Substitutions in a Minibinder Against a DUF3598 Domain-Containing Protein

The target is a DUF3598 domain-containing protein from Gammaproteobacteria, and the sequence used may be one domain of it. DUF stands for domain of unknown function.

Target sequence: MKNPLQQLMPEILQHKGVWRGTYRHIDIEGNIIDEHNSQVECIFPESGPVVYTQRNKFSWPCGRIYEVEFDGVIREQKIFWDTPTFSGFGWQASPHIFLLELERKDEPGAWFYESIVMGDSGTNRARTWHWFKNGKCFKRTLCDENLVVT

The site combines a strand surface with nearby loops. The target's strands contribute Trp60, a run from Gly63 to Asp71, Thr83, Phe86 and Arg104, while its loops contribute Cys62, Pro84, Thr85, Asp106, Glu107 and Pro108. It therefore offers aromatic and aliphatic surface, an acidic corner at Asp106 and Glu107, further acids at Glu67, Glu69 and Asp71, and basic residues at Arg64 and Arg104. Everything said here about structure and binding was computed; none of it was measured in a laboratory.

The binder is a 66-residue minibinder. Its second helix faced the acidic corner, and its first strand paired with the target's strand through backbone hydrogen bonds. This starting design was the first template, the running best against which each trial was compared.

Starting design: RRLTLRELFDLAKAGDPEAARELFARFRNGEFDFDDLDDEQRDDFFDFEDEMNKNGSYKIRIYRER

Trial 1 combined two substitutions, Glu22→Gln in helix 2 and Ser57→Asn in a loop. The pair was predicted to bind much more tightly than the template and became the new template. Glu22 had made only slight contact with the target's Asp106, whereas Gln22 rested against Pro108. Ser57 had hydrogen-bonded to the target's Asp71; Asn57 touched Glu69, Phe70 and Asp71 lightly. Removing a negative charge near Asp106 probably helped, but the two changes were not separated here.

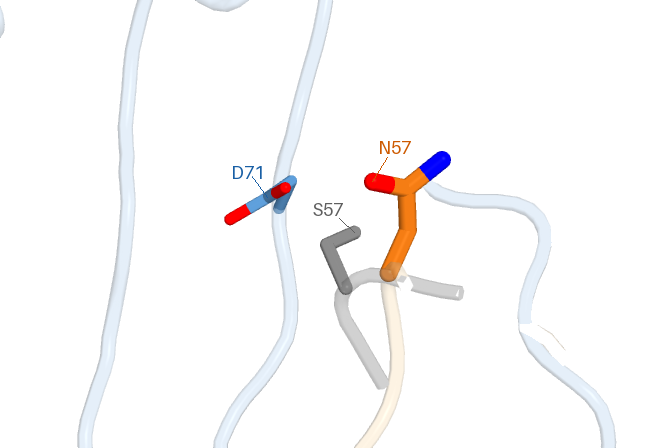
Close-up of Ser57→Asn with the target's Asp71; the old side chain is gray, the new one orange and the target's residue blue. In every panel, a dashed line is a polar contact in that particular model; some don't hold up in repeat predictions, and the text doesn't count them.

Trial 2 made one substitution, Tyr58→Val, in the loop before strand 1. Predicted binding was far weaker, and the template stayed as it was. Tyr58 had lain against the target's Val68, Phe70, Thr83, Pro84 and Thr85, with a hydrogen bond to Thr85. Val58 kept only the contact with Pro84. Binder Ile60 gained contact with Val68, while Arg21 lost its contact with Asp106. The likely reason is that valine is too small, and too nonpolar, to replace what tyrosine supplied.

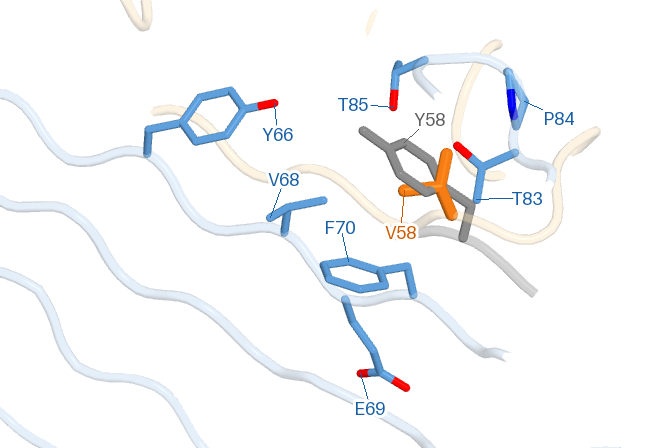
Close-up of Tyr58→Val with the target's Tyr66, Val68, Glu69, Phe70, Thr83, Pro84 and Thr85.

Trial 3 paired Ala25→Ile in helix 2 with Lys59→Glu in strand 1. The double variant was far inferior by the score, so it was not carried forward. Ile25 kept alanine's contact with the target's Asp106 and added one with Thr85. Glu59 preserved the backbone hydrogen bond to the target's Glu69 but set a like charge beside it, a plausible source of trouble. Elsewhere, Gln22 lost Pro108, and Arg28 lost its hydrogen bond to Tyr66 and its salt bridge with Asp106. The trial cannot say which substitution did the harm.

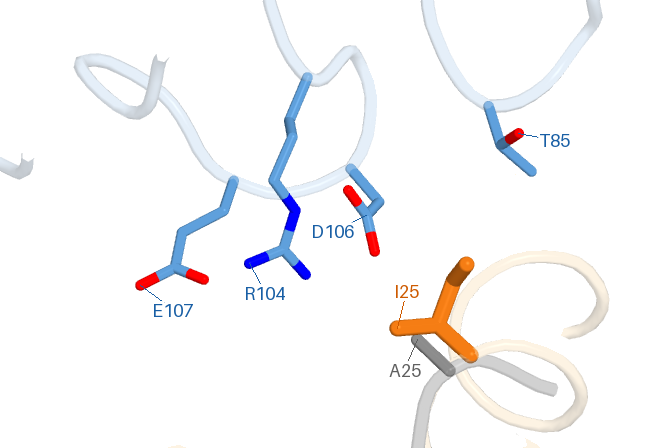
Close-up of Ala25→Ile with the target's Thr85, Arg104, Asp106 and Glu107.

Trial 4 tested Arg64→Glu at the end of strand 1. It outperformed the template in silico and replaced it. The binder's Arg64 had rested against the target's Gly63; Glu64 made only light contact with the target's Gly63 and Arg64. In addition, the binder's Asp33 formed a salt bridge with the target's Arg64. The inferred benefit is one of charge, since an acid suits the neighborhood of a target arginine better than another arginine does.

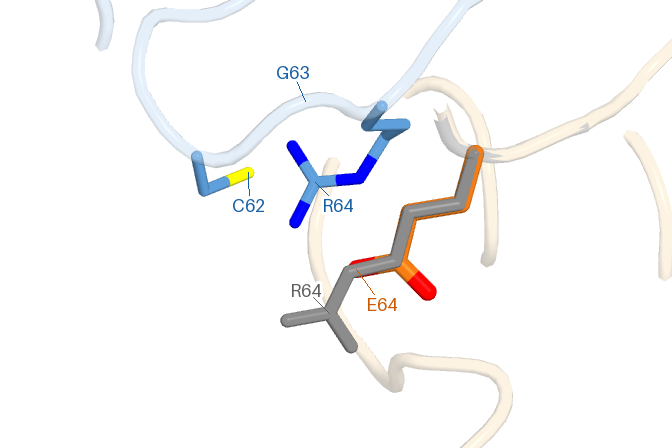
Close-up of the binder's Arg64→Glu with the target's Cys62, Gly63 and Arg64.

Trial 5 changed two helix 2 residues, Arg21→Glu and Arg28→Lys. Together they were predicted to destabilize the complex severely, and the template was retained. Arg21 had hydrogen-bonded to the backbone of the target's Pro84 and lain against Pro84, Thr85 and Asp106. Arg28 had contacted Tyr66 and formed salt bridges with Asp106 and Glu107, despite sitting near the like-charged Arg104. Neither new side chain was placed reliably, so its contacts cannot be read. An acid at position 21, facing Asp106, may have been unfavorable, but the two effects remain entangled.

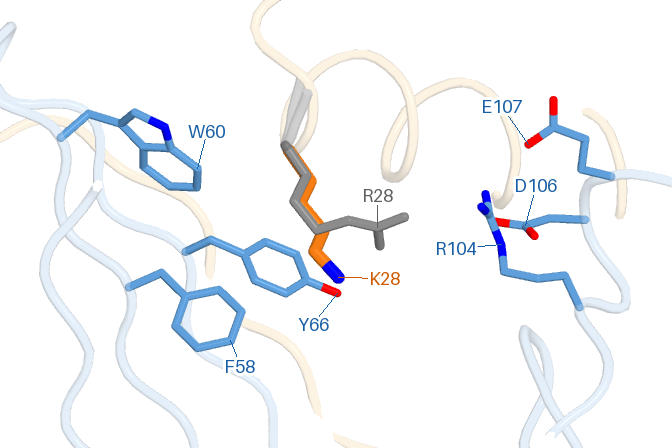
Close-up of Arg28→Lys with the target's Phe58, Trp60, Tyr66, Arg104, Asp106 and Glu107.

Trial 6 made the substitution Glu65→Val in the loop after strand 1. Predicted binding was essentially unchanged, and the template was kept. In both versions, residue 65 held a backbone hydrogen bond with the target's Gly63 and lay against Ile65; valine added contact with Gly63. The side chain's charge seems to have mattered little here, presumably because these shared contacts did not depend on it.

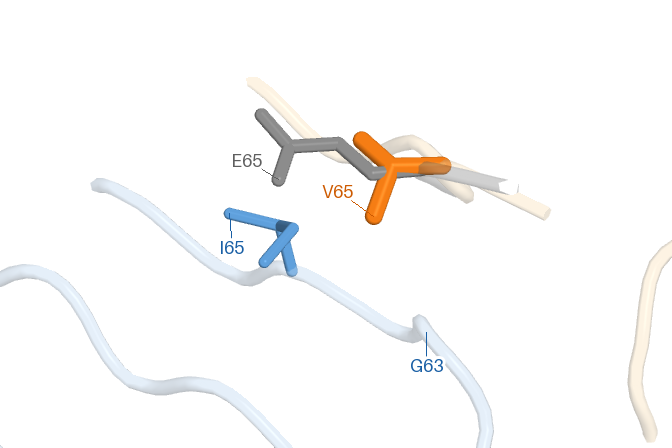
Close-up of Glu65→Val with the target's Gly63 and Ile65.

Trial 7 replaced a strand 1 residue, Lys59→Met. The variant was inferior by the score, and the template stood. Met59 kept the backbone hydrogen bond with the target's Glu69 and even gained side-chain contact with it. The visible cost lay next door, where the binder's Asn57 lost its hydrogen bond to Asp71. That may have contributed, but the contacts do not settle why the design became worse.

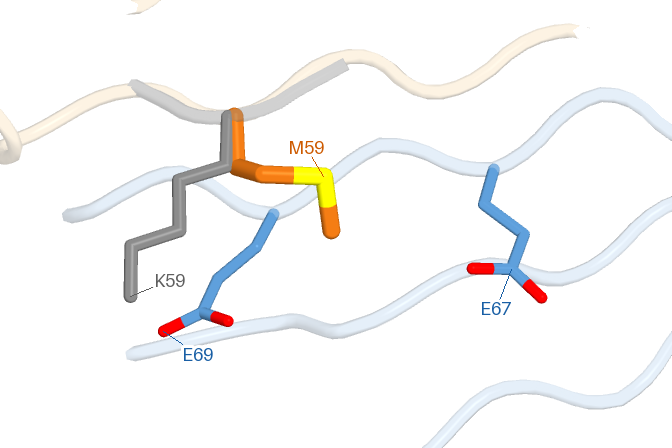
Close-up of Lys59→Met with the target's Glu67 and Glu69.

Trial 8 returned to the end of strand 1 with Glu64→Tyr. It was predicted to bind more weakly than the template, which therefore remained in place. Glu64 had touched the target's Gly63 and Arg64 only lightly, while Tyr64 made fuller contact with both. Yet the salt bridge between the binder's Asp33 and the target's Arg64 disappeared. Exchanging a negative side chain for a neutral one beside an arginine is a reasonable explanation: more contact did not make up for less favorable charge.

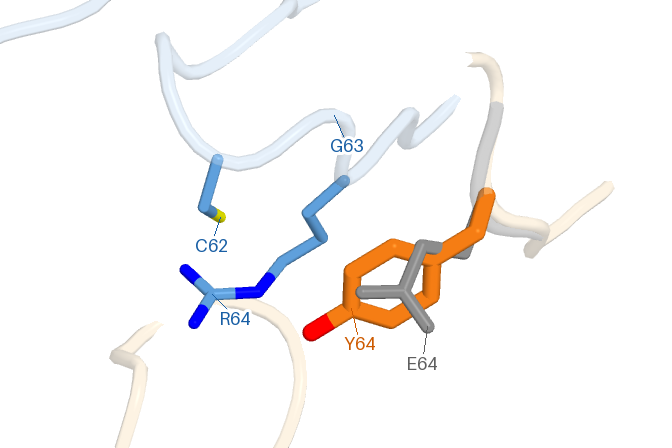
Close-up of the binder's Glu64→Tyr with the target's Cys62, Gly63 and Arg64.

Trial 9 combined Arg28→Val in helix 2 with Tyr58→Trp in the loop before strand 1. The pair underperformed the template in silico by a wide margin and was set aside. Val28 touched the target's Trp60 and Tyr66 but gave up arginine's hydrogen bond to Tyr66 and its salt bridges with Asp106 and Glu107. Trp58 still covered Val68, Thr83, Pro84 and Thr85, but lost Phe70 and the hydrogen bond to Thr85. Asn57 gained a backbone hydrogen bond with Asp71, whereas Arg21, Gln22 and Ala25 lost contacts with Pro84, Pro108 and Asp106 respectively. Losing a positive charge opposite two acids is a likely factor, though the trial does not isolate it.

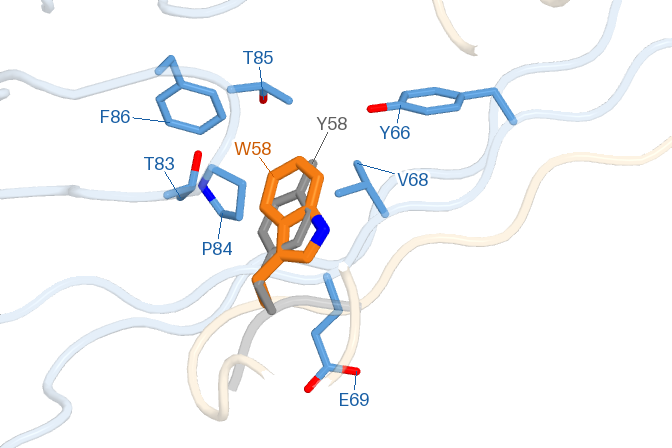
Close-up of Tyr58→Trp with the target's Tyr66, Val68, Glu69, Thr83, Pro84, Thr85 and Phe86.

Trial 10 introduced Gly30→Trp in the loop after helix 2. Predicted binding was far weaker, leaving the template unchanged. Gly30 had made slight contact with the target's Arg64; Trp30 reached Trp60, Cys62 and Arg64. Meanwhile, Arg21 lost Thr85, Gln22 lost Pro108, and Arg28 lost its hydrogen bond to Tyr66. The added bulk probably disturbed the neighboring helix's contacts, at a greater cost than its own new ones repaid.

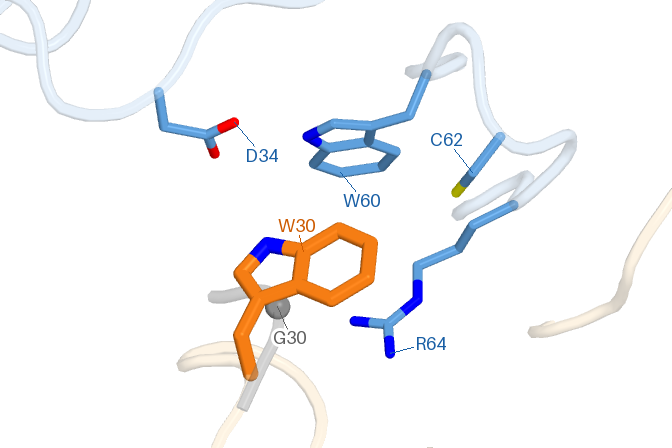
Close-up of Gly30→Trp with the target's Asp34, Trp60, Cys62 and Arg64.

Trial 11 tested Gln22→Asp in helix 2. This single change was predicted to destabilize the complex strongly, and it was not adopted. Gln22 had rested against the target's Pro108; Asp22 lost that contact and only grazed Asp106. Arg28 gained contact with Trp60, but Arg21 lost Pro84. The likely problem is a negative side chain placed near a target aspartate.

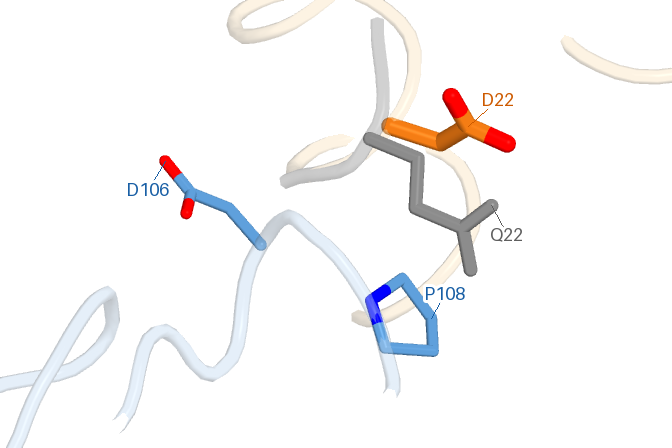
Close-up of Gln22→Asp with the target's Asp106 and Pro108.

Trial 12 joined Asn57→Arg in the loop before strand 1 with Glu64→Met at the strand's end. By the score the pair was level with the template, which was retained. Arg57 exchanged asparagine's hydrogen bond to the target's Asp71 for a salt bridge and stayed in contact with it. Met64 lay more fully against the target's Gly63 and Arg64, but the Asp33 salt bridge with that arginine was lost. Arg28 gained contact with Trp60 and a backbone hydrogen bond to Arg64, while Asn29 lost its hydrogen bond to Glu107. Gains and losses may have offset one another, and the separate effects are unknown.

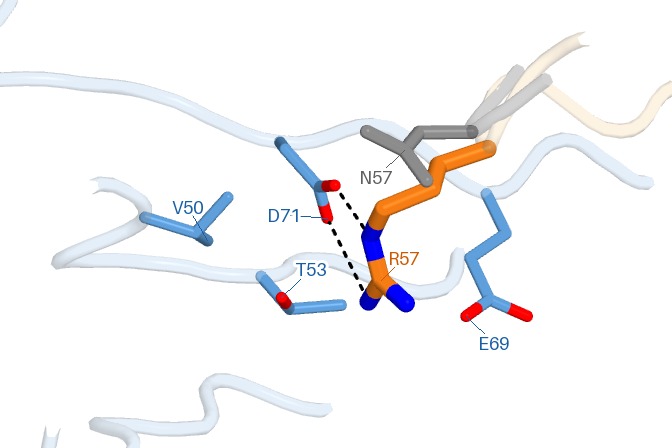
Close-up of Asn57→Arg with the target's Val50, Thr53, Glu69 and Asp71.

Trial 13 made the substitution Arg21→Ala in helix 2. It was predicted to bind more tightly than the template and took its place. Arg21 had hydrogen-bonded to the backbone of the target's Pro84 and touched Pro84, Thr85 and Asp106; Ala21 kept only Asp106. Gln22 gained contact with Asp106, and Arg28 gained Trp60 and a backbone hydrogen bond to the target's Arg64. Against this, Asp33 lost its salt bridge, Asn57 its hydrogen bond to Asp71, and Tyr58 its contact with Val68. A smaller side chain may have let its neighbors settle better, but the contacts explain the gain only in part.

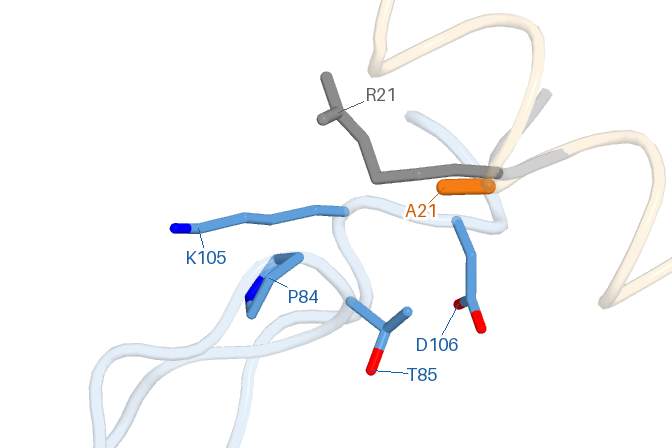
Close-up of Arg21→Ala with the target's Pro84, Thr85, Lys105 and Asp106.

Trial 14 tried Ala25→Gly in helix 2. Predicted binding showed no clear change, so the template was kept. Ala25 had rested against the target's Asp106, which Gly25 touched only lightly, and Arg28 lost its salt bridge with Glu107. Alanine's small side chain probably contributed little by itself.

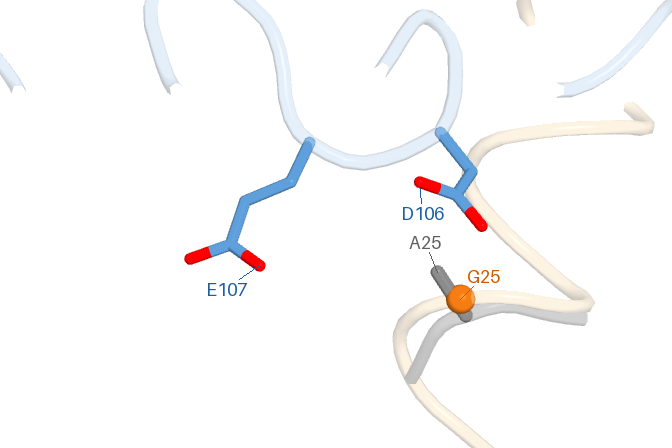
Close-up of Ala25→Gly with the target's Asp106 and Glu107.

Trial 15 placed a branched aliphatic residue in strand 1, Lys59→Ile. It scored about the same as the template and was not carried forward. Both side chains lay against the target's Glu69, and both residues kept the backbone hydrogen bond with it. Phe27 lost its backbone hydrogen bond to the target's Arg64. The shared contacts at Glu69 probably account for the small effect.

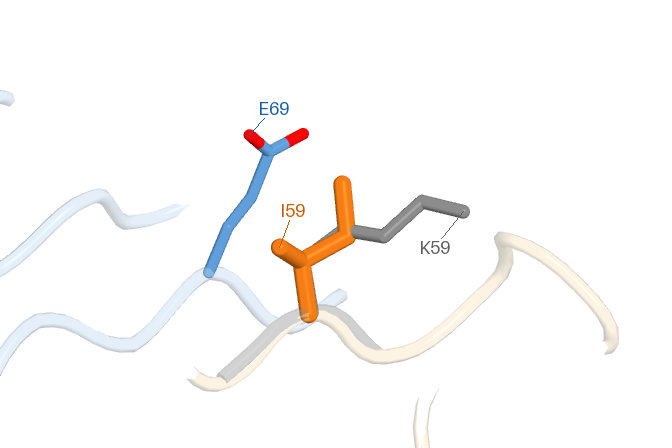
Close-up of Lys59→Ile with the target's Glu69.

Trial 16 shortened the acid at the end of strand 1, Glu64→Asp. The variant was far inferior by the score, and the template remained. Glu64 had made light contact with the target's Gly63 and Arg64, but Asp64 was not placed reliably, so its contacts cannot be compared. Aspartate carries the same charge on a shorter side chain, so charge alone cannot explain the result; length may matter.

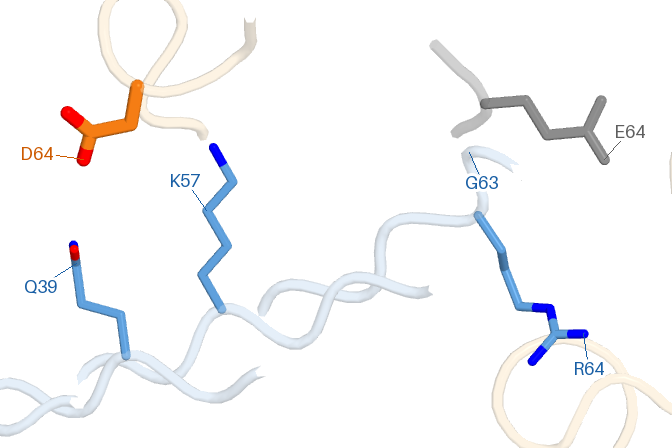
Close-up of the binder's Glu64→Asp, laid onto the earlier design's pose, with the target's Gln39, Lys57, Gly63 and Arg64.

The overall best was the design from trial 13, which carried Arg21→Ala, Glu22→Gln, Ser57→Asn and Arg64→Glu. It was predicted to bind far more tightly than the starting design, with a confidently modelled interface.

Final design: RRLTLRELFDLAKAGDPEAAAQLFARFRNGEFDFDDLDDEQRDDFFDFEDEMNKNGNYKIRIYEER

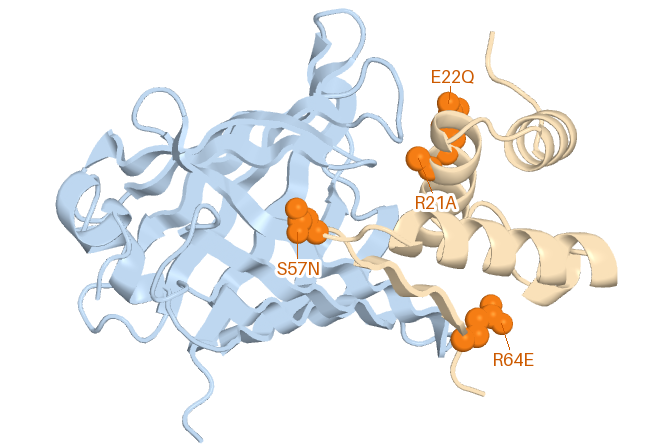
The whole final complex, with the target in pale blue, the binder in pale orange and the side chains that differ from the start as orange spheres.

What this target wants, as far as the predictions show, begins with Tyr58. It covered Phe70, Thr83, Pro84 and Thr85 and hydrogen-bonded to Thr85, and valine alone was a poor substitute. Tryptophan also appeared in a much weaker design, but only alongside the loss of Arg28. That arginine met the acids Asp106 and Glu107 as well as Trp60 and Tyr66. The predictions favor keeping it, though both of its replacements were tested in pairs.

Around the acidic corner, the predictions favor small or neutral neighbors: alanine at 21 and glutamine at 22. Aspartate at 22 was clearly disfavored, and glutamate at 21 appeared only in a poor pair. Position 25 tolerated alanine or glycine, while its isoleucine result was confounded. Gly30 is best left without bulk.

Along strand 1, backbone pairing with the target's Ile65, Glu67 and Glu69 ran through Tyr63, Arg61 and residue 59. Ile60 and Ile62 added nonpolar contact with Tyr66; these two, Arg61 and Tyr63 were never varied. At 59, lysine and isoleucine were equivalent in the final template, methionine was worse in an earlier one, and glutamate is a doubtful choice beside Glu69. At 64, glutamate was favored over arginine, tyrosine and aspartate, so both charge and length deserve care. Position 57 accepted asparagine, and perhaps arginine, near Asp71, while position 65 tolerated valine. Above all, the predictions caution against adding acids beside the target's acids, and against assuming that a larger side chain with more contacts will bind better.